The target is a cupin domain-containing protein from Endozoicomonas.

Target sequence: MNDIQAEELLLTSTSWDGSLLPEYGSGQPEVEVVKIVVPPSGQVSLHTHPVINAGIILSGELVFQSEDGRKEVHLLEGEAYADVVNQWHKGFNPGHRPTVILIFHAGLKGKPLAIKQS

Starting nanobody, numbered sequentially along the chain: EVQLVESGGGLVQPGGSLRLSCAASGSNFTFIIKAWYRQAPGKGRELVAGISLLGSAYYADSVKGRFTISRDNAKNTLYLQMNSLRPEDTAVYYCAFDLLYYLPGESSDYWGQGTLVTVSS

The predicted pose of the binder on its target:
């Protein structure tokens, strides 16, 4: 009980939809860590990431869906994920509690971290 | 209701400069992407520049080094400084506030009416 403990939450070369993650980009890194609170029934707009990003559900739950809704992941409290890159996706909080997500973006200076479809 | 109003467009000679402003009124949002788009006659709307949630700026390749996006969060205003203007920059310029996270019944994005920029001798 006094030892350093480690639990591997994610090791992947693919995103939650099974697609292969791209190679890391070249340029000056610009890292973002953000905590997002999504209320019950809150929606995640259709968007894409041009950079590798990963997250963890600290509390609550979240559903991600591909643009056409044919691929889906239901993320529960304590679960980590790698998001899709250069692919459109959306999501929502299906639960009755606020969902708290911690997200890491492995960004590049001058490149957007997320792009919404206009 | 959120309203976006662009200003600062006009006629300018090649090589000139303009500064566009976008004033937002209504609700303040967290977790929005603020961006400028443009639409030339007969073309689709294209992204020009944007600011991420935490303030990182990004640009279309065609305007890099010439245009600078900035914001004043206290005034809820987005700016686009356009330098070294070229005839191909002629377009209606729109600002947009894109909500990445929103509640049912809310709009996921808001757009201004546009401001015309004409670059001509």
């Amino acid at each position: 009980m006094n030892d350093i403990q480690a639990e591997e939450l994610l090791l992947t070369s693919t995103s939650w939809d099974g697609s292969l993650l791209p190679e890391y980009g070249s340029g000056q890194p610009e890292v973002e860590v953000v905590k997002i609170v999504v209320p019950p029934s809150g929606q995640v707009s259709l968007h894409t990431h041009p950079v590798i990003n990963a997250g963890i559900i600290l509390s609550g739950e979240l559903v991600f869906q591909s643009e056409d809704g044919r691929k889906e992941v239901h993320l529960l409290e304590g679960e980590a994920y790698a998001d899709v890159v250069n692919q459109w996706h959306k999501g929502f909080n299906p639960g009755h509690r606020p969902t708290v997500i911690l997200i890491f973006h492995a960004g590049l200076k001058g490149k957007p971290l997320a792009i919404k479809q206009s | 209701e959120v309203q976006l109003v662009e200003s600062g467009g006009g006629l300018v000679q090649p090589g000139g400069s303009l500064r566009l402003s976008c004033a937002a009124s209504g609700s303040n949002f967290t977790f929005i992407i603020k961006a400028w788009y443009r639409q030339a006659p007969g073309k689709g709307r294209e992204l020009v520049a944007g600011i991420s949630l935490l303030g990182s700026a990004y640009y279309a390749d065609s305007v890099k080094g010439r245009f600078t996006i900035s914001r004043d969060n206290a005034k809820n205003t987005l700016y686009l400084q356009m330098n070294s203007l070229r005839p191909e920059d002629t377009a209606v310029y729109y600002c947009a506030f894109d909500l990445l996270y929103y509640l049912p019944g809310e709009s996921s994005d808001y757009w201004g009416q546009g401001t015309l920029v004409t670059v001509s001798s």

Every structure and every effect on binding described here is predicted by computation, not measured.

## Candidate 1

We begin in the binder's CDR2 with Leu54→Gly, removing a side chain that rests against target Glu32. Predicted affinity hardly moves, so we keep the starting design as the parent. Glycine only grazes target Glu32 and Leu113, which suggests the leucine brings little net benefit.

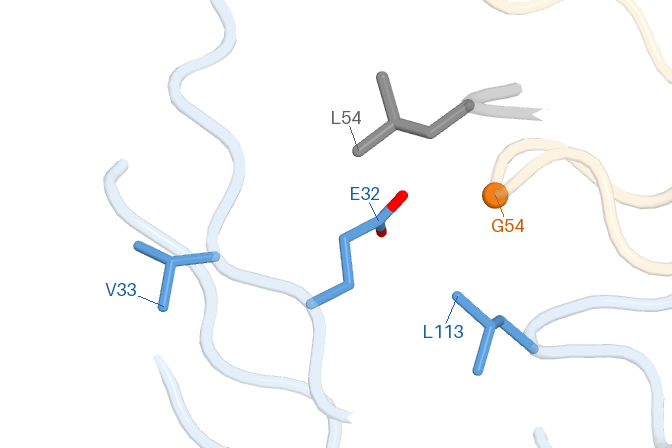
Leu54→Gly near Glu32 and Leu113, with the old side chain gray, the new residue orange and the target's residues blue. The close-ups each come from a single predicted structure, whose polar contacts are dashed; the text counts only contacts that most of the models share.

## Candidate 2

Next come Phe31→Leu in CDR1, and Leu103→Phe and Ser108→Thr in CDR3. In the parent, Phe31 touches target Ile36, Leu103 touches target Pro39, and Ser108 makes a backbone hydrogen bond to target Lys116. The candidate ranks worse. No reliable complex emerges, so we cannot trace the loss to any contact.

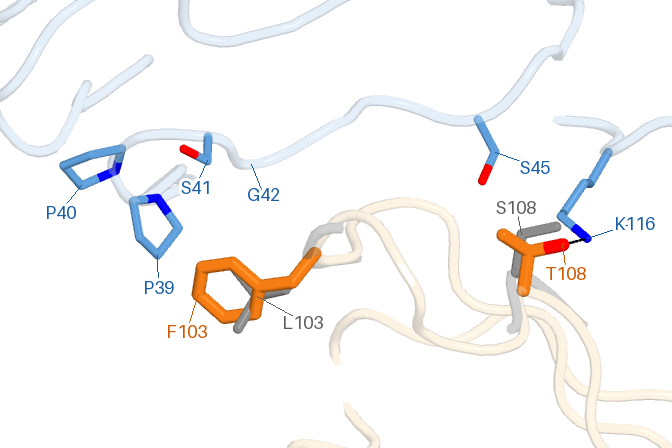
Leu103→Phe and Ser108→Thr, with target Pro39, Ser41 and Lys116.

## Candidate 3

Leu100→Trp alters a CDR3 residue that pairs its backbone with target Ser45 and leans on target His47. Computed binding goes down sharply. The resulting pose is uncertain, but an indole may be too bulky where two backbones must approach closely.

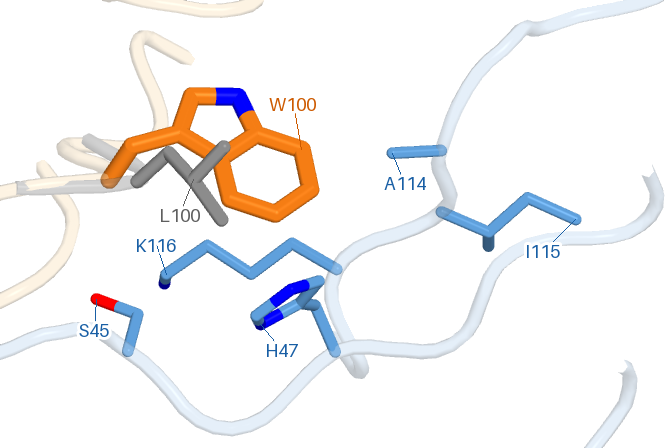
Leu100→Trp beside target Ser45, His47 and Lys116.

## Candidate 4

Back in CDR1, Phe31→Pro replaces the ring lying against target Ile36. The ranking is essentially unchanged, and the parent stays. Proline scarcely reaches Ile36, so that contact seems dispensable here.

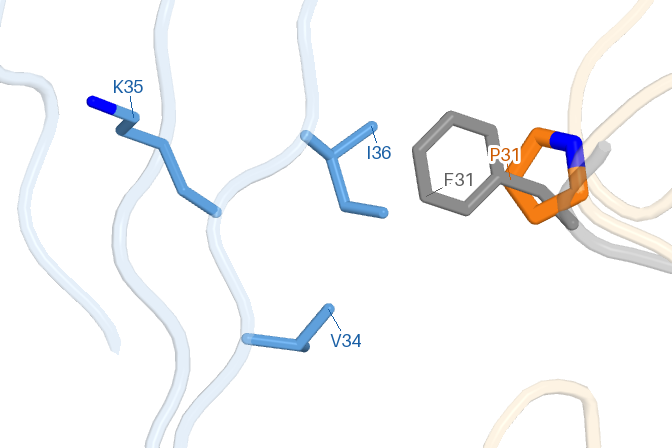
Phe31→Pro near target Val34 and Ile36.

## Candidate 5

Now take Leu99→Tyr, Leu100→Ala and Tyr102→Leu together. These CDR3 residues all make backbone hydrogen bonds: Leu99 to target Ser45 and Lys116, Leu100 to Ser45, and Tyr102 to target Gln43. Predicted affinity falls steeply, and the binder cannot be placed with confidence. Perhaps these side chains hold the loop in the shape its backbone bonds require.

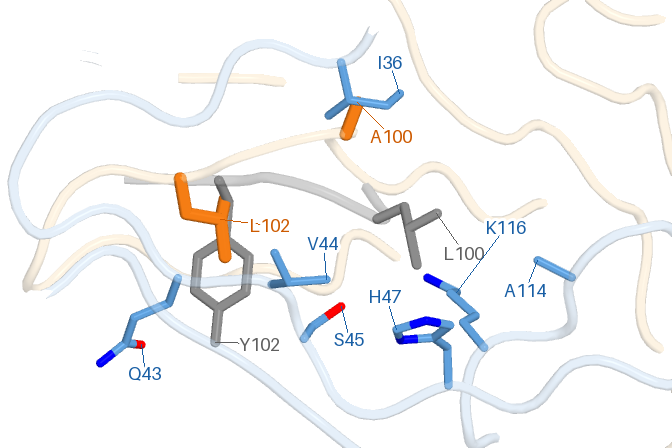
Leu100→Ala and Tyr102→Leu, with target Gln43, Ser45 and His47.

## Candidate 6

Asp98→Leu removes a negative charge from CDR3, where the aspartate sits against target Lys116. This ranks far better and becomes the parent.

Leucine keeps the Lys116 contact. Binder Phe31 now reaches target Val34, while binder Leu100 gains target Ala114 and loses one hydrogen bond to Ser45. Why might a hydrocarbon suit a lysine? Much of lysine's side chain is nonpolar, and leucine can plausibly cover it without the cost of stripping water from a carboxylate.

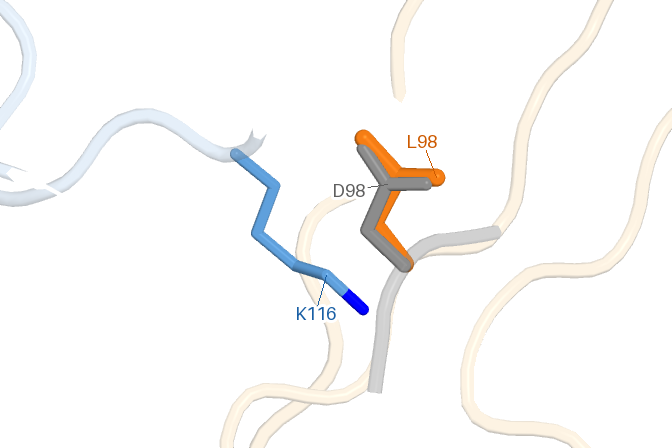
Asp98→Leu beside target Lys116.

## Candidate 7

Here CDR3 receives Leu98→Asp, Leu100→Gly and Tyr101→Val. On the target, the first residue touches Lys116, the second Ser45, His47, Ala114 and Lys116, and the third Ile36, Val38 and Val44. The result is far inferior by the score, with no dependable pose. Restoring the aspartate probably hurts, and the smaller side chains may add to the loss.

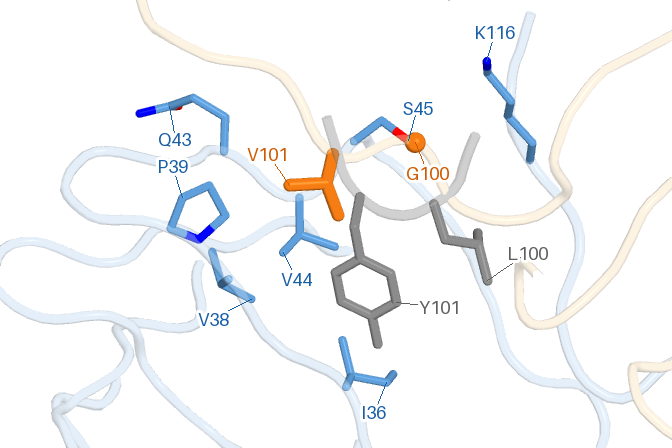
Tyr101→Val and Leu100→Gly, with target Ile36, Val38 and Ser45.

## Candidate 8

Leu54→Gly returns, again removing the side chain against target Glu32, now with Leu98 in the binder. Predicted affinity increases, and we carry the glycine forward.

Gly54 makes no lasting contact. Binder Leu100 recovers its extra bond to target Ser45 but leaves Ala114, and binder Phe31 leaves target Val34 and Ile36. The binder may be settling differently, though the contacts do not explain why a previously neutral mutation helps in this background.

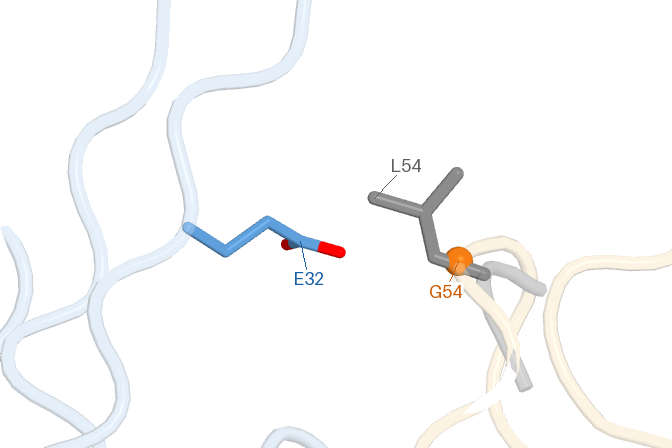
Leu54→Gly near target Glu32.

## Candidate 9

Tyr58→Asn shrinks a CDR2 residue that spans target Gly110, Lys111 and Pro112. Computed binding goes down. Asparagine retains only the latter two, and binder Leu100 loses a bond to target Ser45. The broad ring likely covers this loop better than a small amide does.

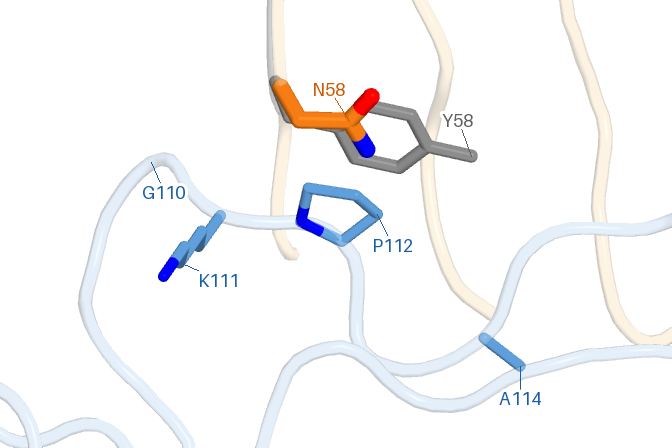
Tyr58→Asn beside target Gly110, Lys111 and Pro112.

## Candidate 10

This candidate combines Lys34→Met in CDR1 with Leu98→Asp and Tyr101→Val. Binder Lys34 has no regular partner, Leu98 meets target Lys116, and Tyr101 covers target Ile36, Val38 and Val44. It ranks far worse.

Asp98 actually forms a salt bridge with Lys116, but binder Leu100 loses that lysine, and Val101 keeps only Val38. The mutations are not separated, yet the result fits a preference for leucine at 98, even over a charge pair.

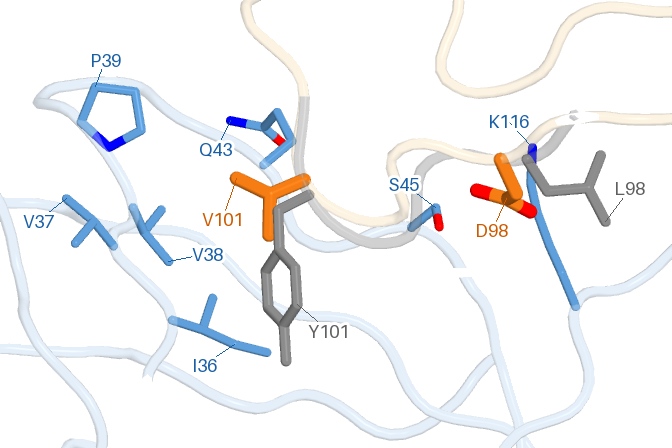
Tyr101→Val and Leu98→Asp, with target Ile36, Val38 and Lys116.

## Candidate 11

Phe31→Trp enlarges a CDR1 ring that has no persistent target contact in this parent. Predicted affinity decreases. Tryptophan reaches target Val34 and Ile36, while binder Leu100 gives up a bond to target Ser45. In these surroundings, fitting the larger ring may disturb CDR3.

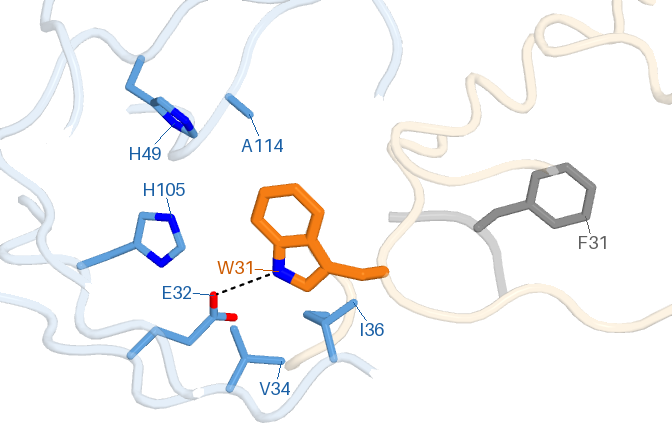
Phe31→Trp near target Val34 and Ile36, with the old binder laid onto the new pose.

## Candidate 12

In CDR2, Ser56→Asp replaces a residue hydrogen-bonded to target Glu30. We see a large fall in predicted affinity. Two negative charges now sit close together, so repulsion is the likely cause. Although binder Phe31 gains contacts, Tyr58 loses target Lys111, and Leu100 loses target Lys116 and one Ser45 bond.

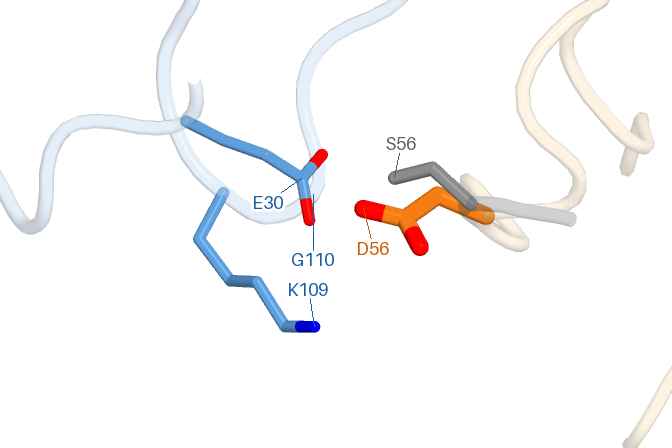
Ser56→Asp beside target Glu30.

## Candidate 13

Consider Tyr58→His, Leu100→Phe and Leu103→Arg. The tyrosine covers target Gly110 through Pro112, Leu100 meets target Ser45, His47 and Lys116, and Leu103 rests on target Pro39. By the score, this is much inferior.

Phe100 adds target Ala114 and Ile115 but drops one Ser45 bond, His58 loses Gly110, and Arg103 only brushes Pro39. Any of these losses could outweigh the added packing.

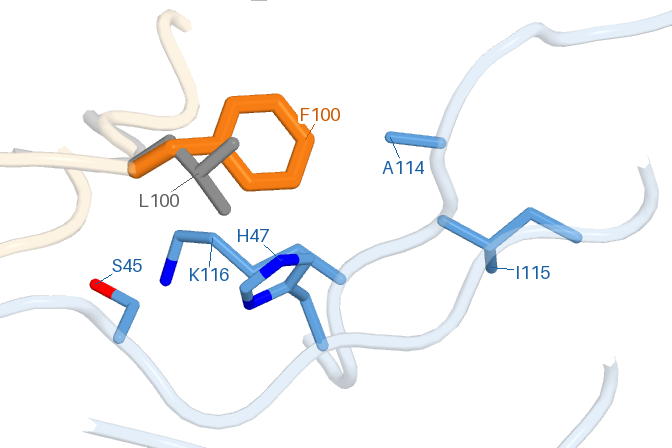
Leu100→Phe among target Ser45, His47, Ala114, Ile115 and Lys116.

## Candidate 14

Now Phe31→Trp comes with Tyr101→Val and, also in CDR3, Ser107→Pro. Of the old residues, only Tyr101 consistently touches the target, at Ile36, Val38 and Val44. Predicted affinity rises, and all three mutations enter the parent.

Val101 keeps just Val38, while Trp31 takes over Ile36 and reaches target His49 and Ile103. In CDR2, Ser52 and the Gly54 backbone gain hydrogen bonds to target Glu32, and Ser56 meets target Leu113. Binder Leu100 loses one bond to target Ser45.

Remember that tryptophan alone ranks worse. Shrinking residue 101 may make room for it, and Pro107, which has no stable contact, may stiffen CDR3. We can credit only the combination.

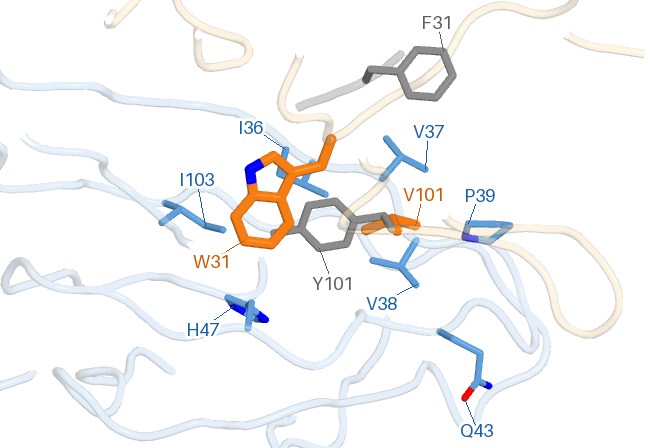
Tyr101→Val and Phe31→Trp, with target Ile36, Val38 and Ile103.

## Candidate 15

Gly55→Gln adds a side chain where CDR2 just skims target Glu32. The candidate ranks worse. Glutamine finds no steady partner, and despite some new packing elsewhere, binder Trp31, Ser52 and Ser56 lose target His49, Glu32 and Leu113, respectively. Glycine may permit a turn that other residues strain.

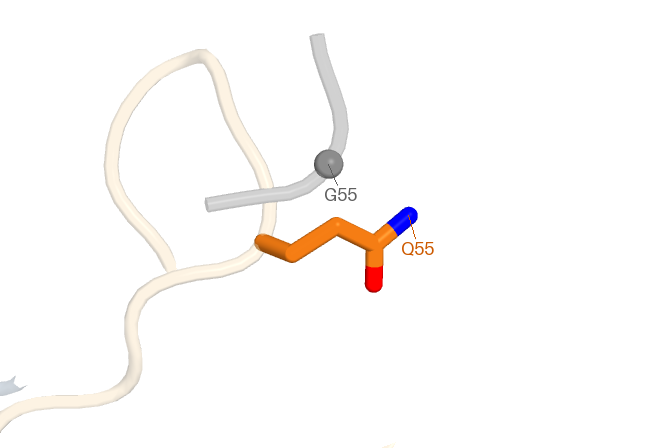
Gly55→Gln, with no target residue near enough to draw.

## Candidate 16

Trp31→Phe, Gly54→Leu and Val101→Phe involve all three loops. The old residues engage target Ile36, His49 and Ile103 from position 31, Glu32 from 54, and Val38 from 101. Computed binding goes down a long way.

Phe101 covers target Ile36, Val38 and Val44, but Phe31 disengages. Leu54 touches Glu32, whose hydrogen bonds from binder positions 52 and 54 disappear. The ring at 101 apparently cannot repay what the other loops lose.

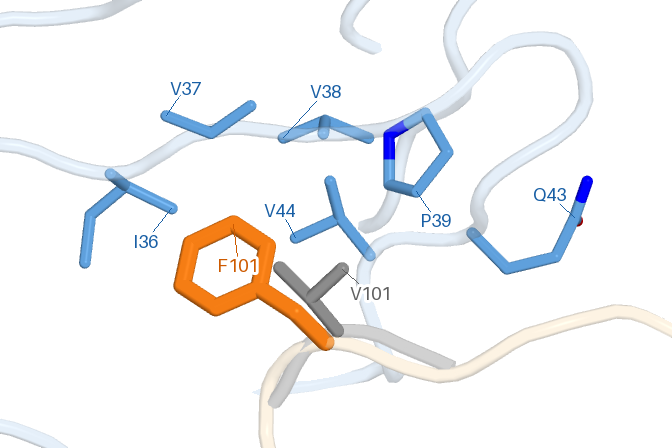
Val101→Phe beside target Ile36, Val38 and Val44.

## Candidate 17

Gly55→Tyr and Tyr59→Ile in CDR2 accompany Leu103→Ile. Gly55 lies at the edge of target Glu32, Tyr59 has no regular contact, and Leu103 sits on target Pro39. Predicted affinity decreases greatly.

Ile103 keeps Pro39, and neither new CDR2 residue engages the target. Binder Trp31 and Ser52 again lose target His49 and Glu32, as with Gly55→Gln, which points toward position 55 without isolating it.

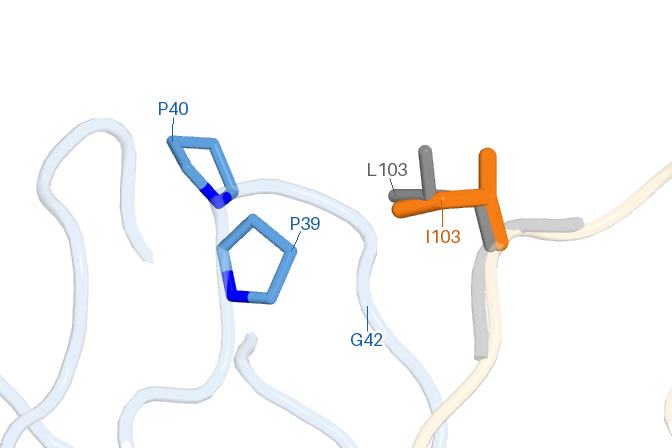
Leu103→Ile near target Pro39 and Pro40.

## Candidate 18

Here we have Ile33→Leu in CDR1, Ser56→Gln and Leu99→Val. Ile33 touches target Ala114, Ser56 bonds to target Glu30 and touches Leu113, and Leu99 makes backbone bonds to target Ser45 and Lys116. This ranks far below the parent.

Val99 preserves those bonds, and Gln56 keeps Glu30 while adding bonds to the backbone of target Leu108 and Lys111. However, Leu33 loses contact, binder Ser52 loses target Glu32, and binder Asp109 loses its salt bridge to Lys116. The new bonds may come at the expense of the overall fit.

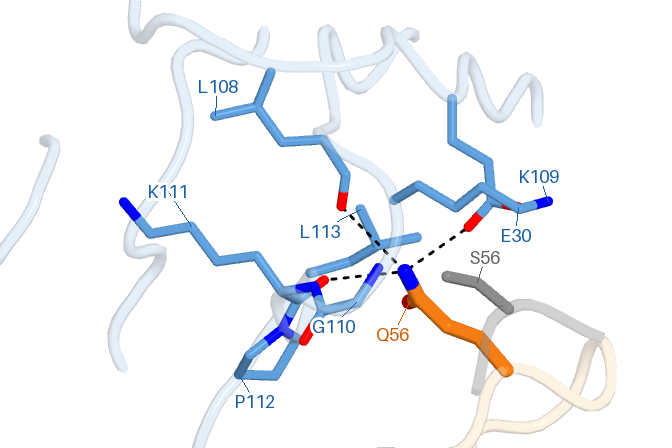
Ser56→Gln among target Glu30, Leu108 and Lys111.

## What this target wants

The best design is candidate 14, which carries Phe31→Trp, Leu54→Gly, Asp98→Leu, Tyr101→Val and Ser107→Pro. It ranks far better than the start, and its interface is confidently predicted.

Final sequence: EVQLVESGGGLVQPGGSLRLSCAASGSNFTWIIKAWYRQAPGKGRELVAGISLGGSAYYADSVKGRFTISRDNAKNTLYLQMNSLRPEDTAVYYCAFLLLVYLPGEPSDYWGQGTLVTVSS

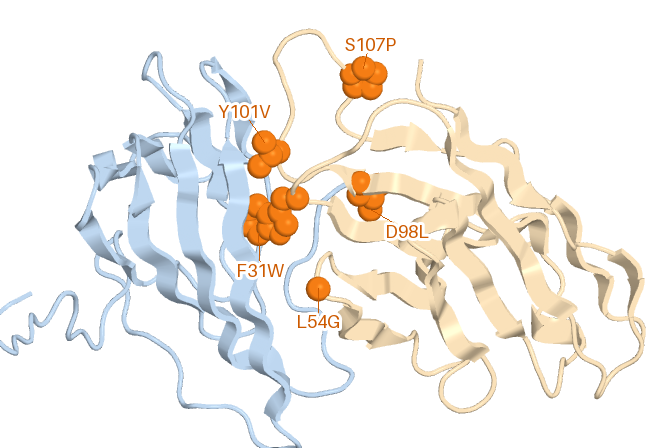
The final complex, with the target pale blue, the binder pale orange and side chains that differ from the start as orange spheres.

The predictions favor a CDR3 whose backbone at 99, 100 and 102 bonds along target Gln43 and Ser45, with leucine at 103 against target Pro39. They favor leucine at 100 too: tryptophan alone, and every combination replacing it, ranks far worse. The clearest single gain is leucine over aspartate at 98, although in the final complex Leu98 has no steady contact, and target Lys116 is held by binder Leu99, Leu100, Ser108 and Asp109.

Over the target's hydrophobic Ile36, Val38 and Ile103, the favored arrangement is a large Trp31 with a small Val101, accompanied by Pro107. In CDR2, the predictions prefer glycines at 54 and 55, serines at 52 and 56 for target Glu32 and Glu30, and tyrosine at 58 against target Pro112. They argue against negative charge at 56 or 98, bulk at 55 or 100, and judging a mutation by its new contacts without checking what the other loops give up.